Mutating a nanobody against a Streptomyces MoaD/ThiS family protein

The surface this nanobody covers takes in several strands, their adjoining loops and one side of a helix, and it mixes nonpolar side chains with charged ones. It belongs to a MoaD/ThiS family protein from an unclassified Streptomyces. All structures and binding outcomes here are computed predictions, not measurements.

Target: MYRVTIIRKGQPADRRTATTGGDLRNIVYDVIRAEGSEITDSDHSGLIRLIGNARSMADVDGFAALEFGDTAITIRSHIA

Starting binder: QVQLQESGGGLVQPGGSLRLSCAASGSSISGYTMGWYRQAPGKQREPVAISLSIGRADYAEPVKGRFTISRDNAQNKVYLQMNSLKPEDTAVYYCWLYDPRLFTSSWGQGTQVTVSS

Backbone model:
Amino acid sequence: MYRVTIIRKGQPADRRTATTGGDLRNIVYDVIRAEGSEITDSDHSGLIRLIGNARSMADVDGFAALEFGDTAITIRSHIA
Amino acid sequence: QVQLQESGGGLVQPGGSLRLSCAASGSSISGYTMGWYRQAPGKQREPVAISLSIGRADYAEPVKGRFTISRDNAQNKVYLQMNSLKPEDTAVYYCWLYDPRLFTSSWGQGTQVTVSS
């Protein structure tokens, strides 16, 4: 289980929970789409690797972050 | 390659304060995510305070309101101000730097913080 925080410029933190890697991916894609960006086929493979790496880092180190422009997504594993 | 050196650790009584410093060399810290982790004996290293490259900070729940992370880009340093220290804050504190474009990180060697009567 992951605690996920979406941090957008000029907005309060948006806190969510993700149970699976698929949940994490859906959250990341929602954030990217909300920023008006199109996700191309070539972007998919890169984003899947990015999300997988962030998930692995959170599992090992307890924290990871993905950063896109002025937006960040932080991922904390079950420990705190 | 970025190198990180922590300083400012020591022994302090409960309720006391310390300020940790992390000096970076080899590159400017501008554009990096940086932060502090800690590791108590027999426990996993855990994130404490993160300064995101976007200019926002993220804190672990046990330290919210007590710890403050800050940057000095001109001096290429990151600080952790630790107030209202508790025995459970006793740990080796590590400076951490993350490059979000390369997905690589660098670690300092650690500085010991001990909170005890």
């Amino acid at each position: 289980m992951y605690r996920v925080t979406i941090i957008r410029k000029g907005q309060p933190a948006d806190r969510r929970t993700a149970t699976t890697g698929g949940d994490l991916r859906n959250i990341v894609y929602d954030v990217i789409r909300a920023e008006g960006s199109e996700i191309t086929d070539s972007d998919h493979s890169g984003l899947i690797r990015l999300i997988g790496n962030a998930r692995s880092m959170a599992d090992v180190d307890g924290f990871a972050a993905l950063e896109f422009g002025d937006t960040a997504i932080t991922i904390r594993s079950h420990i705190a | 390659q970025v190198q990180l050196q922590e300083s400012g650790g020591g022994l302090v009584q409960p309720g006391g304060s310390l300020r940790l410093s992390c000096a970076a060399s080899g590159s400017s810290i501008s554009g990096y995510t940086m932060g502090w982790y800690r590791q108590a004996p027999g426990k996993q290293r855990e994130p404490v305070a993160i300064s995101l490259s976007i200019g926002r900070a993220d804190y672990a729940e046990p330290v919210k309101g007590r710890f403050t992370i800050s940057r000095d880009n001109a001096q290429n340093k990151v600080y952790l101000q630790m107030n209202s220290l508790k025995p459970e804050d006793t740990a080796v504190y590590y400076c951490w730097l993350y490059d979000p474009r390369l997905f690589t990180s660098s670690w300092g060697q650690g500085t010991q913080v001990t909170v005890s009567s």

Numbering runs sequentially along each chain, with no antibody scheme. Each trial mutates the parent, meaning the best binder so far.

Trial 1 is Y59R/F103M. In CDR2, Y59 grazes target R76, while F103 in CDR3 rests on target L50. Against the parent, the variant is at a predicted disadvantage. It cannot be placed reliably on the target, so contacts offer no explanation. An arginine near R76 could be repelled, but either mutation may be responsible.

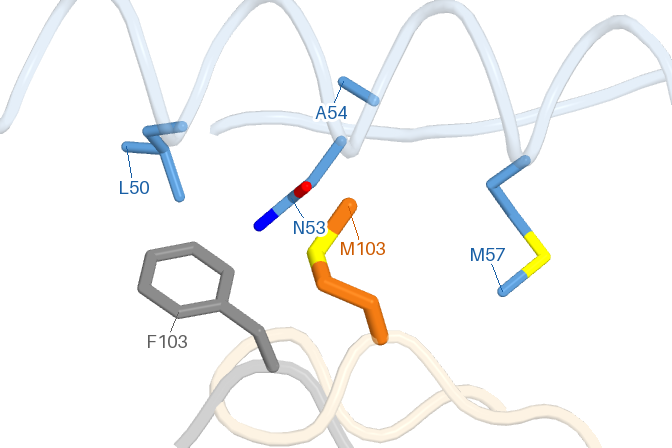
F103M beside target L50, N53, A54 and M57, with the old side chain gray, the new one orange and target residues blue. The close-ups each come from a single predicted structure, whose polar contacts are dashed; the description keeps to bonds found in a majority of the models.

Trial 2 is T33H/R56L. T33 in CDR1 hydrogen-bonds to target E67, and R56 in CDR2 lies against target I7 and bonds to the R8 backbone. Carrying these mutations, the binder is expected to attach more firmly, and it becomes the parent. H33 now meets target A65 and E67, and L56 meets I7 and K9. The binder's backbone gains hydrogen bonds from P47 to target R76 and from S53 and I54 to target E67, though P100 loses its contact. Removing a positive charge beside target R8 and K9 plausibly helps, but neither mutation is tested alone.

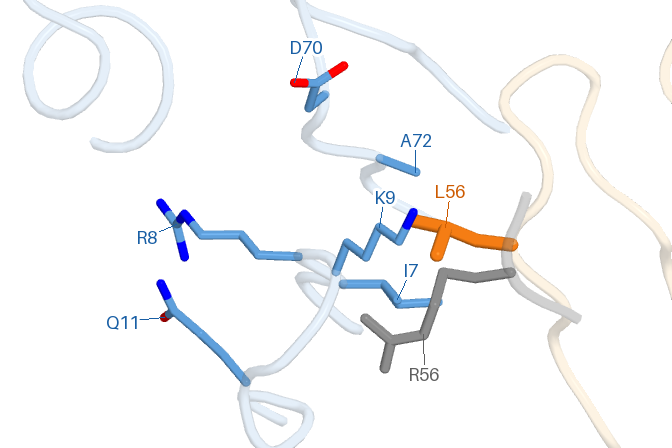
R56L with target I7, R8, K9 and D70.

Trial 3 is A57F, at a CDR2 position that only brushes target I7. Were the binder to take it on, the predicted result would be improved binding, so F57 is carried forward. The ring has no more than a glancing contact with I7 either, leaving the gain unexplained.

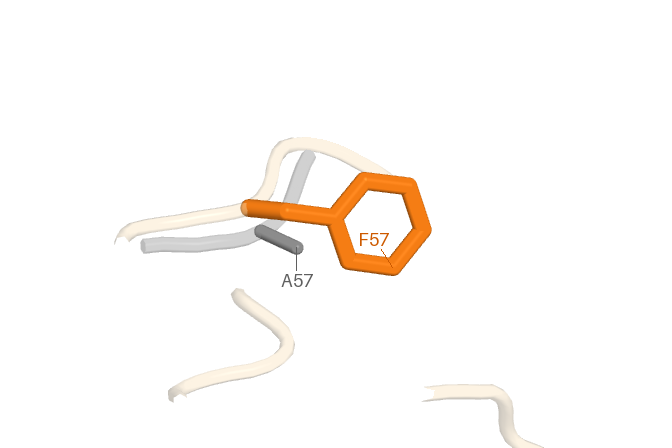
A57F, with no target residue close enough to draw.

Trial 4 is P100A, replacing a CDR3 proline that has no lasting contact with the target. The computed call is no real difference, and the parent stays. Alanine also finds no partner, although binder L52 picks up target T74. This side chain seems to matter little.

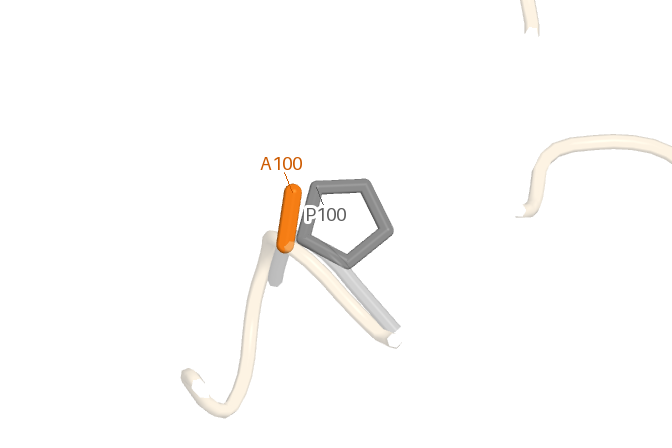
P100A, with no target residue within drawing distance.

Trial 5 is L52N/W96F. L52 in CDR2 sits on target F63, and W96 in CDR3 touches target M57 and F63. In modelled binding, the advantage goes to the parent by a wide margin. No dependable arrangement of the complex emerges. A polar amide is probably a poor substitute for leucine against the F63 ring, though W96F may contribute.

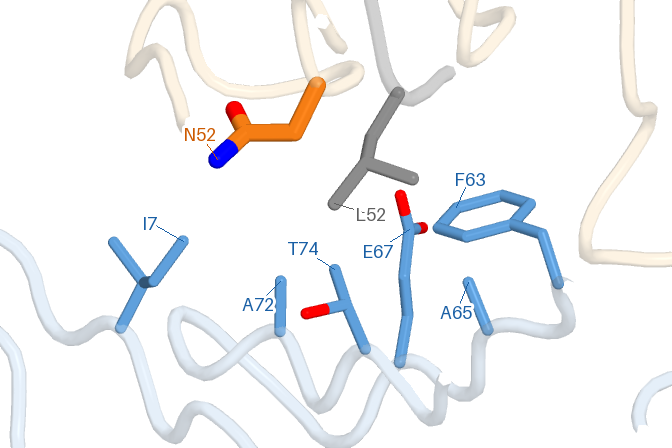
L52N among target I7, F63, A65, E67 and T74.

Trial 6 is H33T/F57T. H33 lies against target A65 and E67, and F57 skims target I7. With this pair, the binder is predicted to hold less firmly, and the parent stands. T33 hardly reaches E67, and T57 has no stable partner. Some contacts appear elsewhere, but the backbone bond from binder I54 to target E67 goes. The cost could come from thinner coverage of E67, from losing the phenylalanine favored in trial 3, or from both.

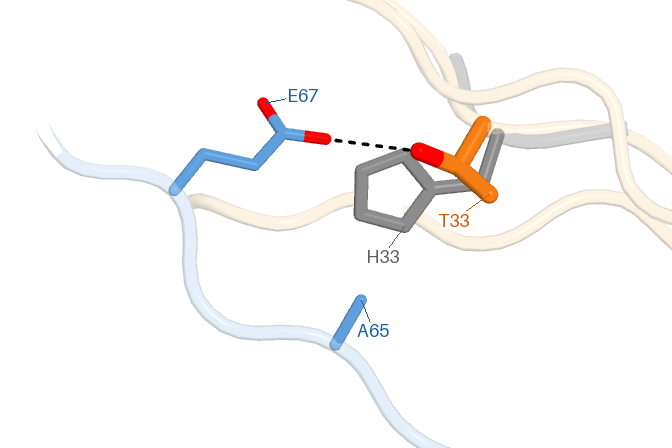
H33T next to target A65 and E67.

Trial 7 is L56F/S105K. L56 contacts target I7 and K9, and S105 in CDR3 hydrogen-bonds to target D61. Adopting both would bring a large predicted loss of binding, so neither is kept. The variant's placement is uncertain. Both new side chains are bigger, and crowding might outweigh any attraction between lysine and D61.

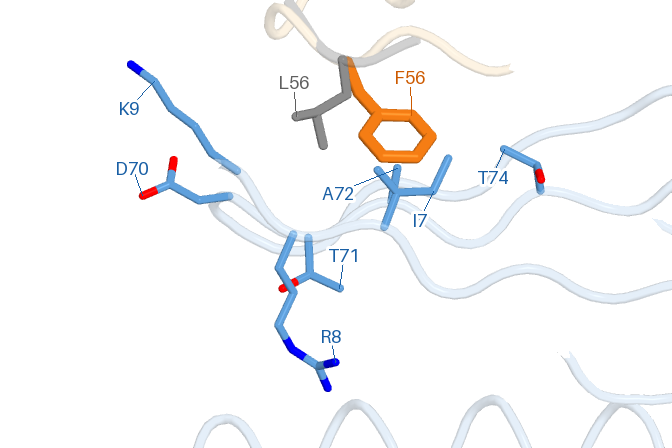
L56F, laid onto the parent's pose, near target I7, R8, K9 and A72.

Trial 8 is I50A/S105G. I50 in CDR2 presses on target F63, and S105 offers its hydroxyl to target D61. The computed call is much worse, and the pair is dropped. There is no trustworthy complex to inspect. Trimming these side chains presumably gives up nonpolar cover on F63 along with the bond to D61, in unknown shares.

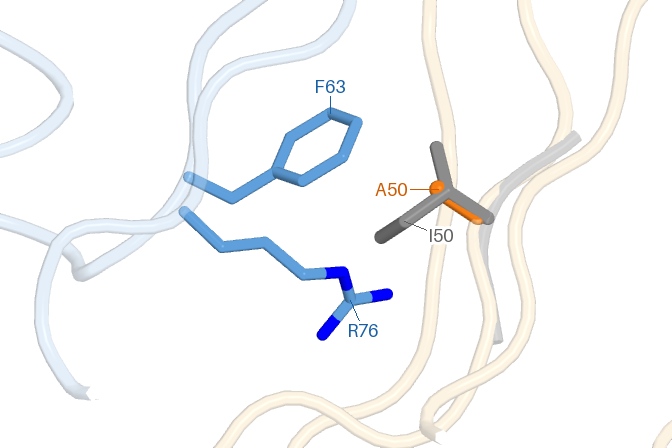
I50A, superposed on the parent's pose, with target F63 and R76.

Trial 9 is I54L. In CDR2, I54 touches target E67 and D70 and bonds to E67 through its backbone. Variant against parent is roughly a predicted tie, so I54 stays. Leucine keeps the E67 contacts but leaves D70, and binder S53 loses its backbone bond. Meanwhile L56 reaches target T71 and A72, and W96 bonds to target D61. These shifts may simply cancel.

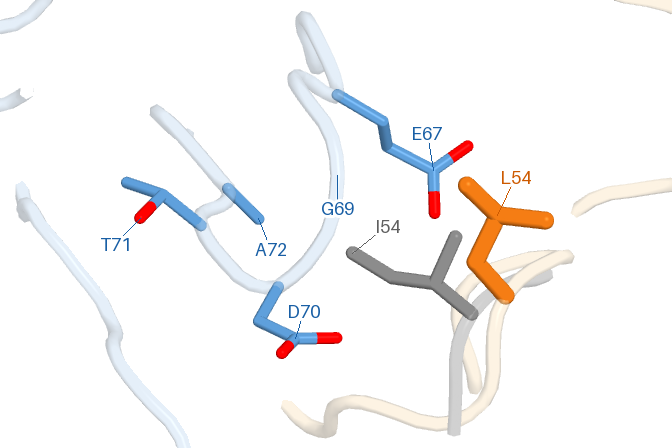
I54L by target E67, G69, D70, T71 and A72.

Trial 10 is W96N/Y98I. W96 leans on target M57 and F63, and its CDR3 neighbor Y98 on M57. So mutated, the binder is expected to attach far more firmly, and it becomes the parent. N96 makes no persistent contact, but I98 covers both M57 and F63, and binder F103 extends onto target A54, M57 and L66. Framework Y37 loses a bond to the target's D61 backbone. Removing bulky rings may let CDR3 settle closer to this nonpolar patch, although the credit belongs to the pair.

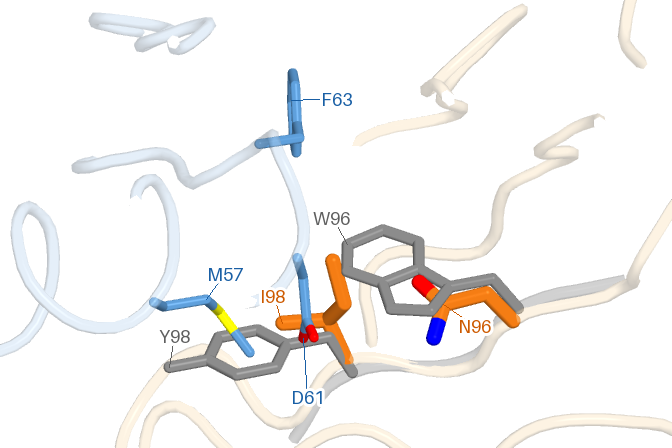
W96N and Y98I with target M57, D61 and F63.

Trial 11 is L56M/I98Y. L56 sits against target I7 and K9, and I98 against target M57 and F63. Were these adopted, predicted binding would fall sharply, so the parent remains. M56 adds target R8, and Y98 adds target A64 and a bond to the A65 backbone. However, binder L52 leaves F63, and I54 loses target D70 and its backbone bond to E67. Extra local contacts seem to come at the expense of CDR2's fit, and either mutation could be the cause.

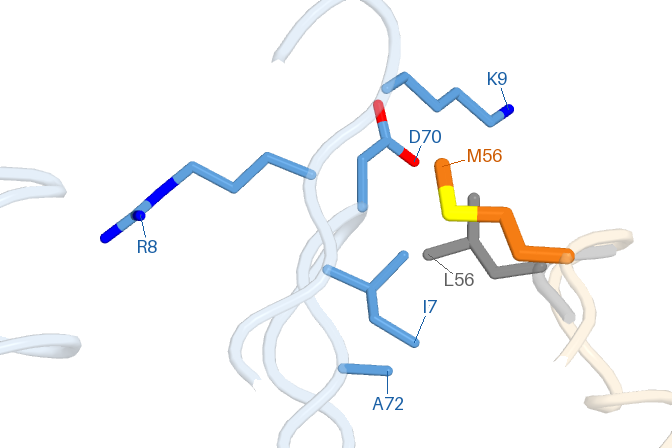
L56M alongside target I7, R8, K9, D70 and A72.

Trial 12 is L56F/F103L. L56 touches target I7 and K9, while F103 spans target L50, N53, A54, M57 and L66. The modelled call is much worse, and both are discarded. F56 loses K9, L103 loses M57, and the binder's backbone bonds from P47 and I54 disappear. A ring may fit poorly at 56, as trial 7 also hints, and leucine may be too short at 103.

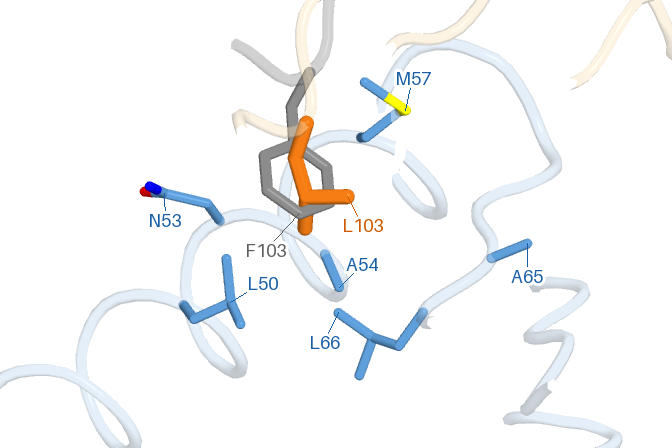
F103L against target L50, N53, A54, M57 and L66.

Trial 13 is L56I/F103M, again replacing the leucine by target I7 and K9 and the ring on the target helix. The parent has a large predicted advantage and is retained. M103 keeps the ring's partners, but I56 loses K9. Also gone are binder P47's backbone bond, binder E61's salt bridge to target R15 and I98's contact with target F63. Shape appears to matter beyond nonpolar character at one or both positions.

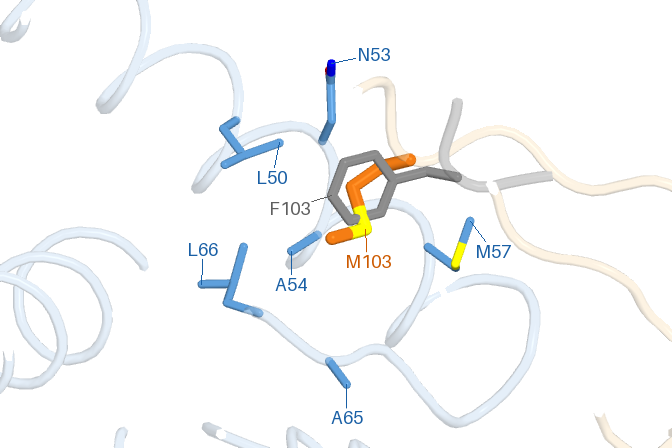
F103M with target L50, N53, A54, M57, A65 and L66.

Trial 14 is H33F/F57T. H33 contacts target A65 and E67, and F57 lightly touches target I7. Bearing both, the binder is predicted to attach less firmly, and the parent is unchanged. The new residues keep the same partners, so contacts do not explain the drop. F57T, shared with trial 6, is a suspect but is never isolated.

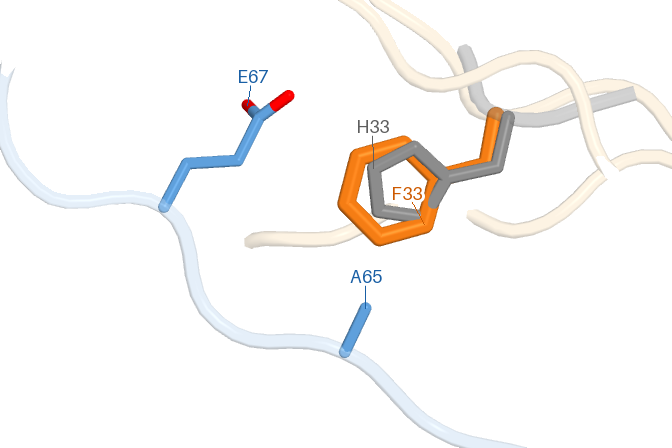
H33F beside target A65 and E67.

Trial 15 is L52P/L56D. These leucines cover target F63 and target I7 and K9, respectively. Taking on the pair would mean a steep loss of computed binding, so it is set aside. No convincing binding position is found. Proline may distort CDR2, and aspartate may sit badly against nonpolar I7 despite the nearby K9.

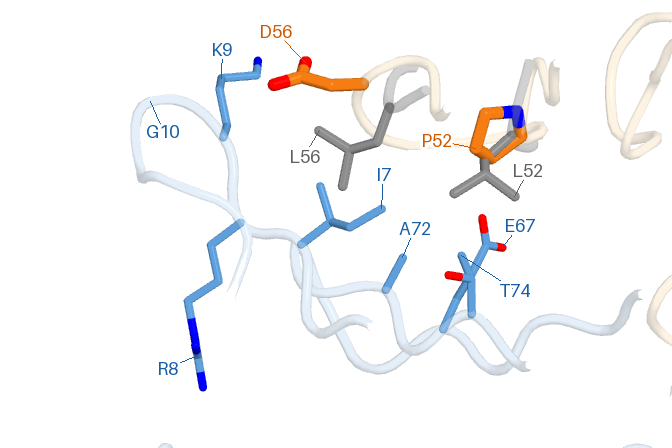
L52P and L56D, laid onto the parent's pose, near target I7, R8, K9, E67 and T74.

Trial 16 is L52S, replacing the leucine that rests on target F63. The predicted call is far worse, and L52 stays. The complex cannot be modelled with confidence, but here the loss traces to a single mutation. A small polar residue probably cannot supply leucine's nonpolar bulk, which also fits the asparagine and proline variants.

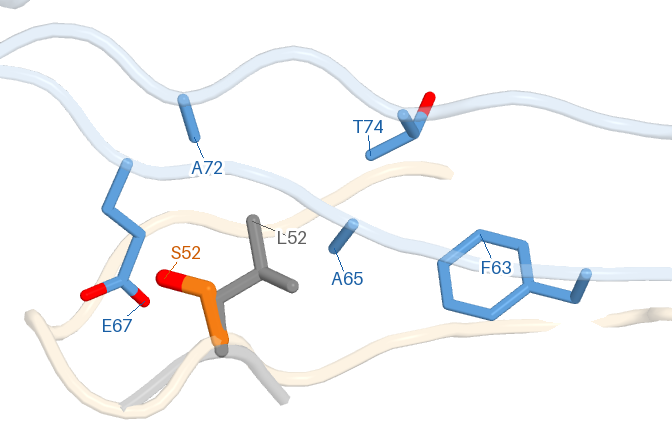
L52S amid target F63, A65, E67, A72 and T74.

The best design is that of trial 10, carrying T33H/R56L/A57F/W96N/Y98I. It is predicted to bind far better than the start, with a confidently modelled interface.

Final binder: QVQLQESGGGLVQPGGSLRLSCAASGSSISGYHMGWYRQAPGKQREPVAISLSIGLFDYAEPVKGRFTISRDNAQNKVYLQMNSLKPEDTAVYYCNLIDPRLFTSSWGQGTQVTVSS

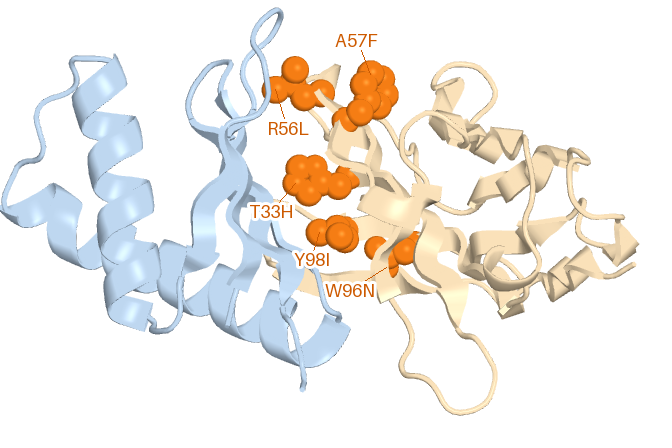
The whole final complex, with the target pale blue, the binder pale orange and side chains that differ from the start as orange spheres.

The predictions favor a binder that surrounds target F63 with nonpolar surface, supplied by Y37, P47, I50, L52 and I98, and lays F103 across the target helix. Leucine at 52 has the most direct support. They also favor the smaller N96/I98 pair over the original aromatics, leucine at 56 against target I7 and K9, and histidine at 33 beside target E67, though these preferences come from paired mutations. Phenylalanine at 57 helps for no visible reason.

Polar contacts border this core: binder S53 and I54 bond to target E67, binder D58 to target T74 and R76, binder E61 to target R15, and binder S105 to target D61. I54L and P100A are tolerated. The predictions argue against a small polar residue at 52 and, less directly, against trimming I50, restoring tyrosine at 98, or replacing L56, F57, F103 or S105 with the alternatives tried.